The target surface covered by the binder is made of helices and neighbouring loops, with a mixture of oily, polar and charged side chains. It belongs to the cobalamin biosynthesis protein CbiX from Campylobacterales, and the sequence used may be a single domain of it. Every structure and outcome here is a computed prediction, and none comes from an experiment.

Target sequence: MKAIIFIAHGSKKDKSNNEFKALVENISKNVKTYELKKAAFLELASPSIEETALEFIKKGAKDISFYPFFLNSGKHVLIDLPEIIDGLKKEYKDINFTLLEHFGKSKRIEEIILSDIE

Starting binder, a 93-residue minibinder: NSEEEEEEEELRNEALSWINLMSFAIDKGLTKRLLTRQIFKVVAGRLVDDLEEVPFSDEDEKARLKARLESLYDRLQAIDEAAEASGGSSDDQ

Each design is made from the best one so far, called the reference, and compared with it. The first reference is the starting binder, which has no reliably predicted position on the target. Changes are always in the binder.

Problem: What follows from Thr31Val and Arg33Ser, at two loop positions whose contacts are unknown?

Solution: The design ranks lower, and both changes are dropped. It has no reliable placement either, so contacts cannot tell us whether losing the hydroxyl or the positive charge matters.

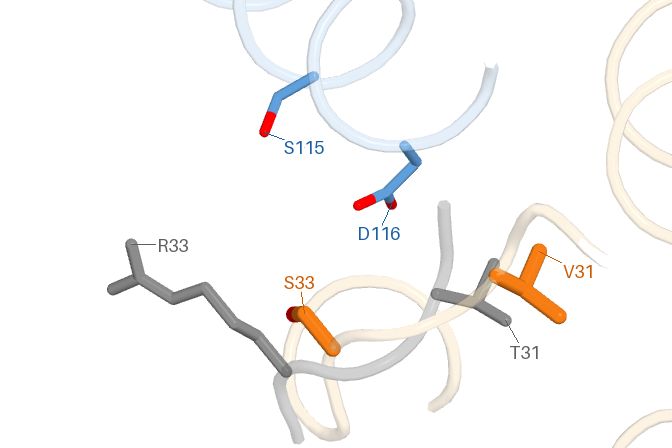
Thr31Val and Arg33Ser with target Ser115 and Asp116, showing old side chains in gray, new ones in orange and target residues in blue. Only one of the repeated predictions is pictured each time, with dashes for its possible hydrogen bonds; the text counts only contacts that most of the models share.

Problem: Glu14 in helix 1 and Arg46 in helix 2 have no established partners. How do Glu14Asp and Arg46Lys fare?

Solution: The pair is predicted to be harmful and is set aside. Both changes preserve charge while shortening reach, but with the binding position still uncertain, neither can be blamed.

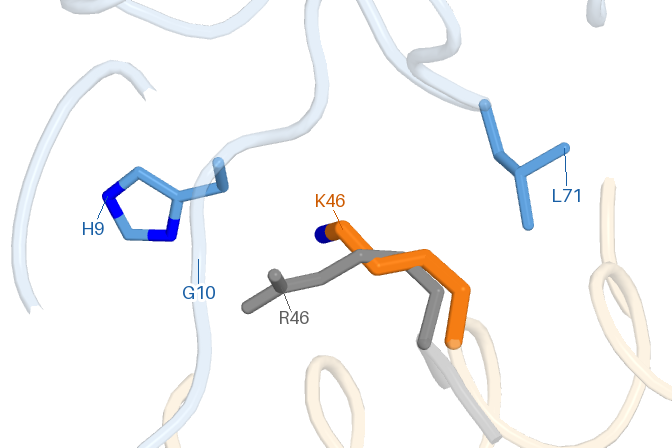
Arg46Lys with target His9, Gly10 and Leu71.

Problem: What about Leu35Ile and Asp49Leu, both in helix 2 and both without known contacts?

Solution: This design ranks worse and is not kept. One change shifts a side-chain branch and the other trades an acid for a hydrocarbon, yet no trustworthy complex emerges to explain the result.

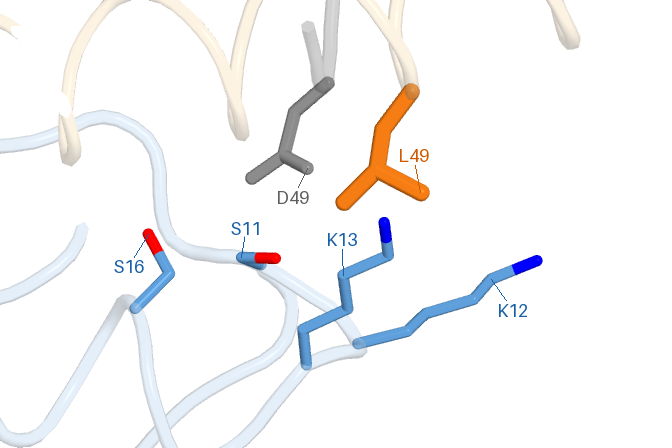
Asp49Leu with target Ser11, Lys12, Lys13 and Ser16.

Problem: Loop residues Leu30 and Thr31 cannot be assigned partners. What do Leu30Gln and Thr31Ser do?

Solution: A weaker binder is expected, so the reference stands. The loop becomes more polar, but its place on the target remains unresolved, as does the cause.

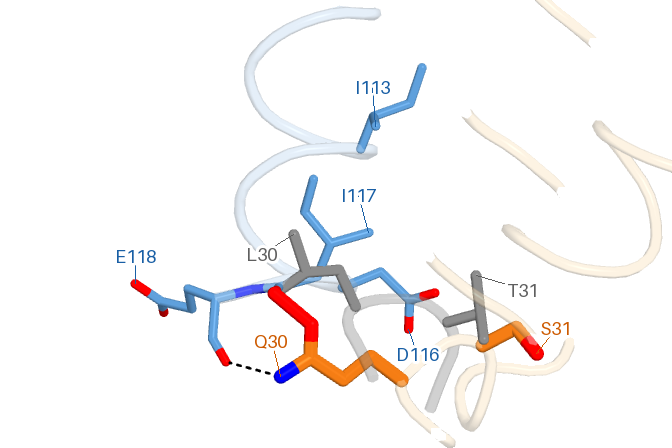
Leu30Gln and Thr31Ser with target Ile113, Asp116, Ile117 and Glu118.

Problem: How does Ile39Ala fare alone, at a helix 2 position with no established contacts?

Solution: It ranks lower and is discarded. The binder still has no dependable placement. Alanine removes most of a hydrophobic side chain, which suggests that bulk here is useful, whether for folding or for meeting the target.

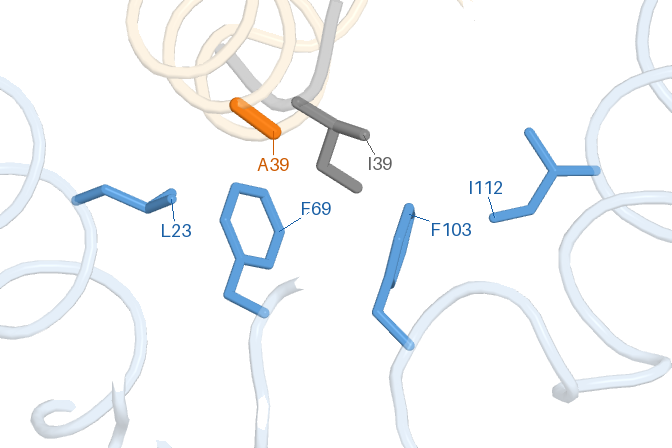
Ile39Ala with target Leu23, Phe69, Phe103 and Ile112.

Problem: What happens with Val42Leu in helix 2 and Tyr73Asp in helix 3, where the old contacts are also unknown?

Solution: The design is predicted to bind more weakly and is dropped. A hydrophobic side chain grows and an aromatic ring gives way to a small acid, but the model is too uncertain to separate their effects.

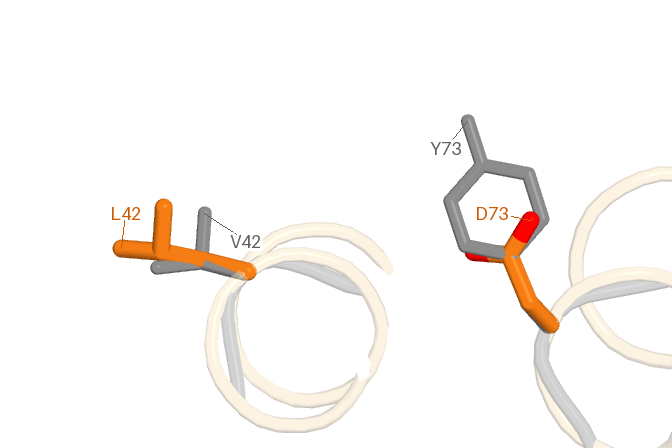
Val42Leu and Tyr73Asp, with the old binder overlaid on the new pose and no target residue near enough to draw.

Problem: Leu35 and Ile39 in helix 2 have no known partners. What comes of Leu35Ile with Ile39Leu?

Solution: The design ranks higher and becomes the reference, now with a credible position on the target. Ile35 rests against target Asn26 and Ile27, while Leu39 meets target Leu23, Phe69 and Phe103. Leucine keeps the bulk that alanine lacked and branches farther from the backbone than isoleucine, which may suit this oily patch. Still, neither change has been tested alone, so they share the credit.

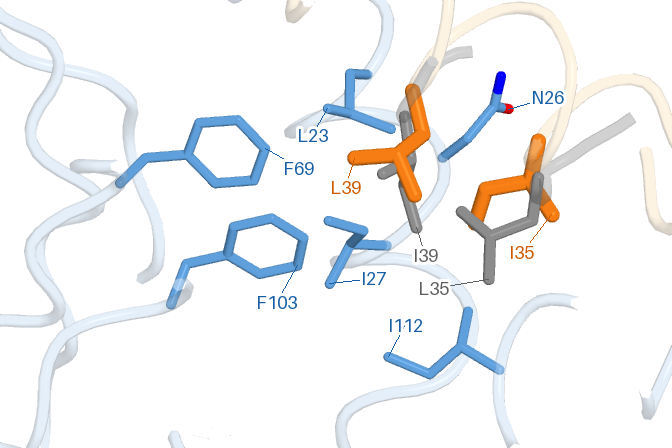
Leu35Ile and Ile39Leu with target Leu23, Asn26, Ile27, Phe69, Phe103 and Ile112.

Problem: Gly45 in helix 2 makes no lasting contact with the target. What is the effect of Gly45Leu?

Solution: The design is predicted to bind much more tightly and is the new reference. Leu45 lies against target Lys15, Ser16 and Glu19. Elsewhere, binder Trp18 gains contact with target Ile109, binder Lys41 forms a salt bridge with target Glu19, and binder Asp49 hydrogen-bonds to target Ser16.

Leucine probably fills empty space, using the carbon stems of polar target residues as a packing surface. It also favors a helix more than flexible glycine does, which could steady its neighbours.

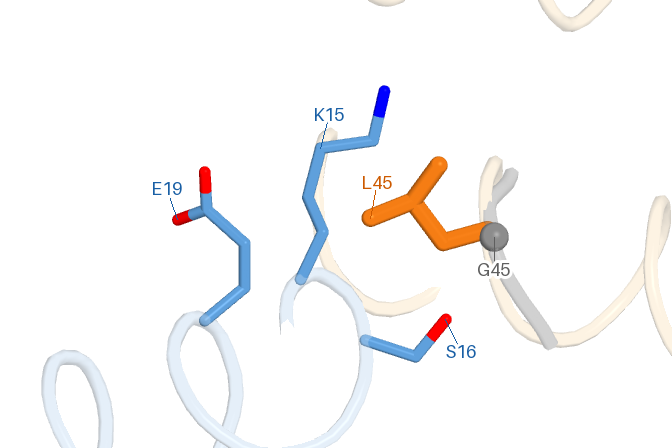
Gly45Leu with target Lys15, Ser16 and Glu19.

Problem: In helix 2, Thr36 has no persistent target contact and Val43 touches target Leu71. How do Thr36Ser and Val43Ala compare?

Solution: They rank far worse and are not adopted. Ser36 gains a hydrogen bond to target Asp116, but Ala43 no longer reaches target Leu71. The lost hydrophobic packing plausibly outweighs the new bond, though the changes are not tested separately.

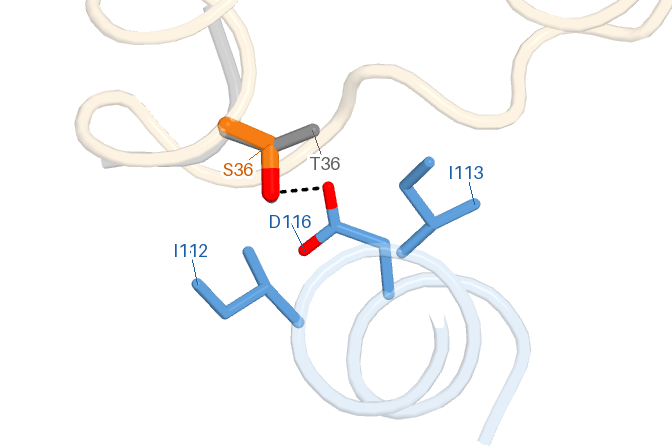
Thr36Ser with target Ile112, Ile113 and Asp116.

Problem: Binder Arg46 lies against target His9 and Leu71 and hydrogen-bonds to the backbone of target Gly10. Binder Tyr73 touches target Lys15 and Glu19, hydrogen-bonding to the latter. What do Arg46Lys and Tyr73Leu do?

Solution: This is expected to be a much weaker binder, and the reference stays. Lys46 retains only target Leu71, Leu73 has no stable contact, and binder Lys41 loses its salt bridge to target Glu19. Lysine lacks arginine's flat, hydrogen-bonding tip, and leucine lacks tyrosine's ring and hydroxyl. Either loss could contribute.

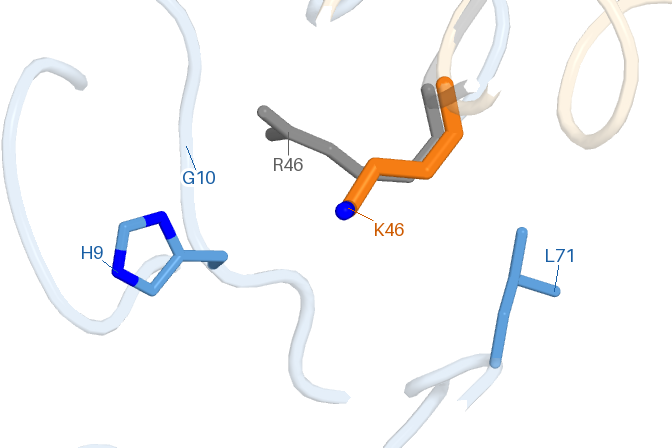
Arg46Lys with target His9, Gly10 and Leu71.

Problem: Along helix 2 from Arg46 and its contacts with target His9, Gly10 and Leu71, Asp49 hydrogen-bonds to target Ser11 and Ser16 and forms a salt bridge with target Lys13. What follows from Arg46Gln and Asp49Glu?

Solution: The design ranks lower and is dropped. Like lysine, Gln46 keeps only target Leu71. Glu49 preserves the serine hydrogen bonds but loses the salt bridge, perhaps because its longer chain misplaces the charge. Every replacement of Arg46 so far accompanies a decline, although always with a second change.

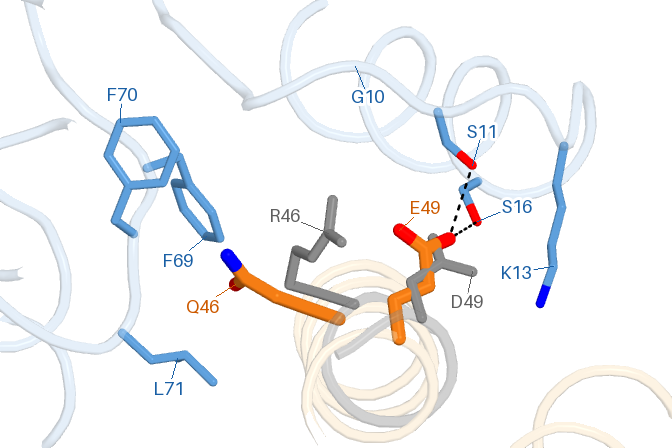
Arg46Gln and Asp49Glu with target Gly10, Ser11, Lys13, Ser16 and Leu71.

Problem: In helix 2, Lys41 leans on target Glu19 and forms a salt bridge with it, while Glu52 pairs with target Lys13. How do Lys41Tyr and Glu52Gln fare?

Solution: They are predicted to be very harmful and are rejected. The binder can no longer be placed reliably. Both replacements are neutral, so the loss of complementary charges is a likely reason, though tyrosine's bulk may also interfere.

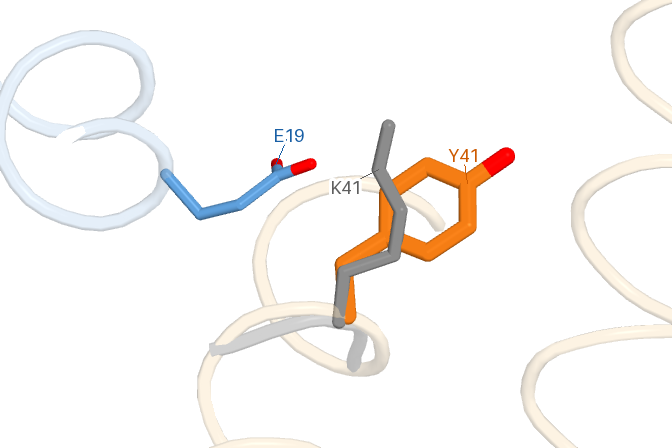
Lys41Tyr with target Glu19.

Problem: Leu21 in helix 1 touches target Ile113. Gln38 in helix 2 contacts target Leu23 and Asn26, and hydrogen-bonds to that asparagine and the backbone of target Ala22. What comes of Leu21Glu and Gln38Asn?

Solution: The design ranks far lower and is discarded, with its placement in doubt. Glutamate would bring a charge to an oily contact, and the shorter asparagine may fall short of glutamine's partners. Their separate costs are unknown.

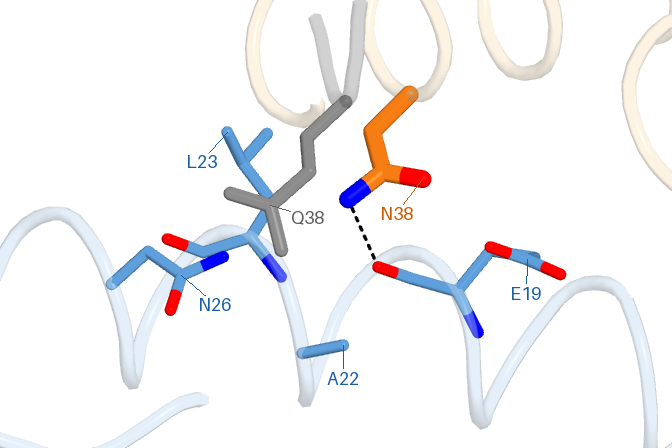
Gln38Asn with target Glu19, Ala22, Leu23 and Asn26.

Problem: Lys41 has its salt bridge to target Glu19, and Val48, also in helix 2, only grazes target Lys13. What about Lys41Arg with Val48Ile?

Solution: The pair is predicted to be harmless but no real gain, so the reference is retained. Arg41 preserves the packing and salt bridge, and Ile48 remains at the fringe. Binder Leu39 picks up contact with target Leu23, while binder Asp49 loses its bond to target Ser16. Position 41 seems to accept either long, positive side chain.

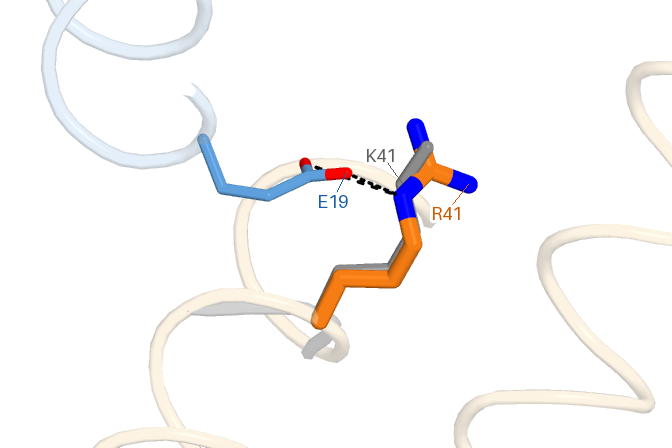
Lys41Arg with target Glu19.

Problem: Loop residue Leu30 touches target Ile117, while Ser89 in the binder's tail has no regular partner. What do Leu30Arg and Ser89Asp do?

Solution: The design is expected to be a stronger binder and takes over as the reference. Arg30 still rests on target Ile117, presumably through its carbon stem, and Asp89 makes no steady contact. In helix 1, binder Glu10 now touches target Ser73, and binder Glu14 hydrogen-bonds to that serine's side chain and backbone. A small shift of the binder may be responsible, since contacts at the changed positions do not explain the gain.

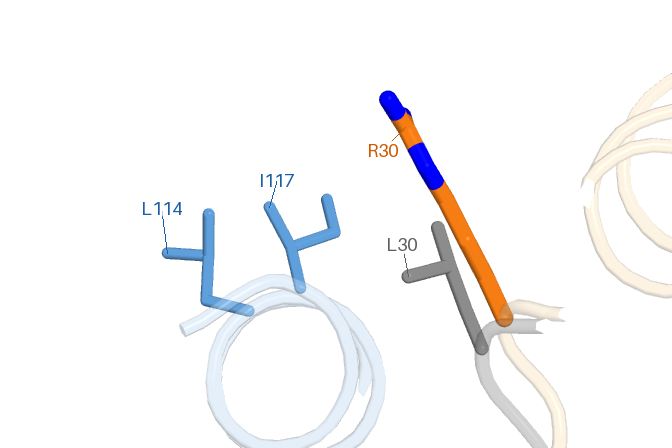
Leu30Arg with target Leu114 and Ile117.

Problem: Neither Asn13 in helix 1 nor Ser90 in the tail contacts the target consistently. How do Asn13Gly and Ser90Asp fare?

Solution: The design ranks worse and is not kept. Neither new residue engages the target, but binder Glu10 and Glu14 lose their packing on target Ser73, and Glu14 loses its bond to that residue's backbone. Glycine may loosen helix 1, disturbing neighbours that do reach the target.

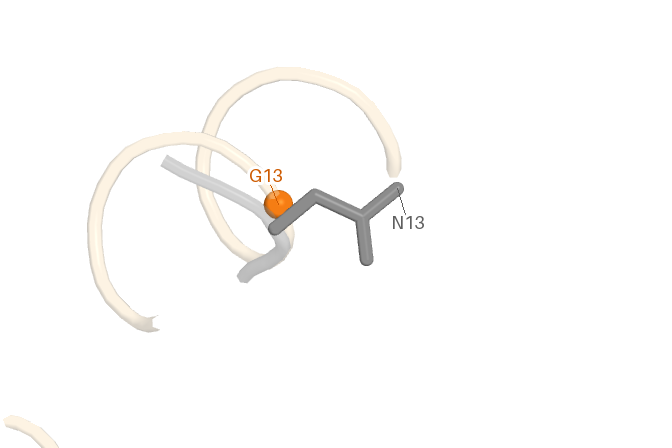
Asn13Gly, with no target residue close enough to draw.

Problem: Asp80 in helix 3 and Ser90 in the tail both lack stable target contacts. What is the effect of Asp80Ser with Ser90Asp?

Solution: The design ranks about level with the reference, which stays. Both positions remain out of steady contact. That Ser90Asp is tolerated here points toward Asn13Gly as the cause of the previous decline, without proving it.

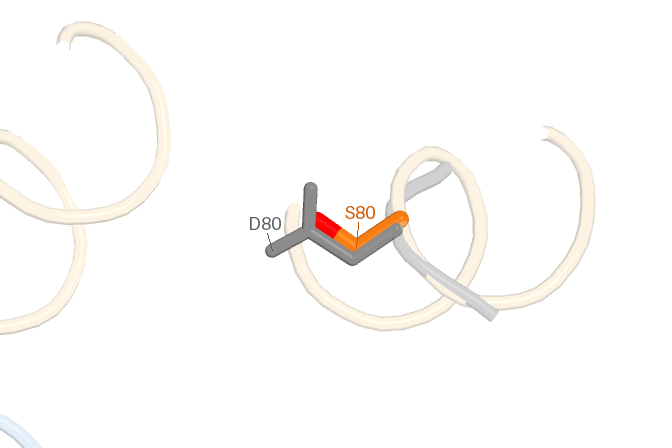
Asp80Ser, with no target residue close enough to draw.

The best design overall carries Leu30Arg, Leu35Ile, Ile39Leu, Gly45Leu and Ser89Asp. It ranks far higher than the start, and its interface is predicted with confidence.

Final binder sequence: NSEEEEEEEELRNEALSWINLMSFAIDKGRTKRLITRQLFKVVALRLVDDLEEVPFSDEDEKARLKARLESLYDRLQAIDEAAEASGGDSDDQ

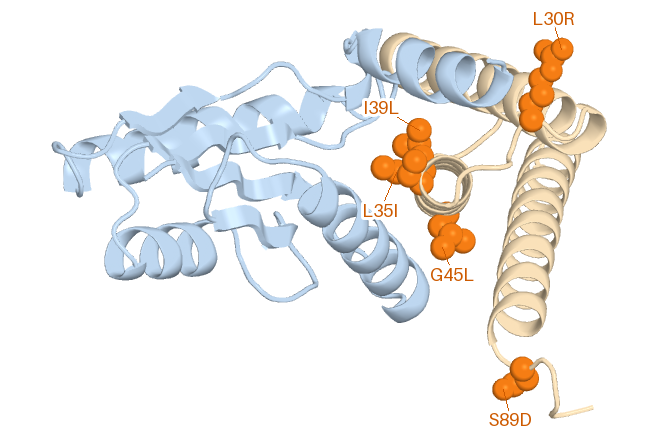
The whole final complex, with the target in pale blue, the binder in pale orange and side chains that differ from the start as orange spheres.

The predictions favor a binder whose helix 2 lays a hydrophobic face across the target. Binder Leu39, Val42, Val43 and Leu47 together cover target Phe20, Leu23, Phe69, Leu71, Phe103 and Ile112, and binder Trp18 adds packing on target Phe103 and Ile109. Leucine at binder position 45, against target Lys15, Ser16 and Glu19, is the best-supported single improvement.

Around this core, the models favor polar side chains of the right charge and reach. Binder position 41 suits lysine or arginine opposite target Glu19, which also takes a hydrogen bond from binder Tyr73. Binder Asp49 and Glu52 pair with target Lys13, binder Arg46 reaches the backbone of target Gly10, and binder Gln38 bonds to target Ala22 and Asn26. At the edges, binder Glu14 holds target Asn72 and Ser73, while binder Arg30, Arg33 and Thr36 meet the stretch from target Ser115 to Ile117.

The predictions argue against shrinking the hydrophobic side chains, neutralizing the salt bridges, replacing Arg46 or Tyr73, shortening Gln38, putting a charge at position 21, or introducing glycine into a contacting helix. Most of these cautions come from paired changes, so they are less certain for any one residue.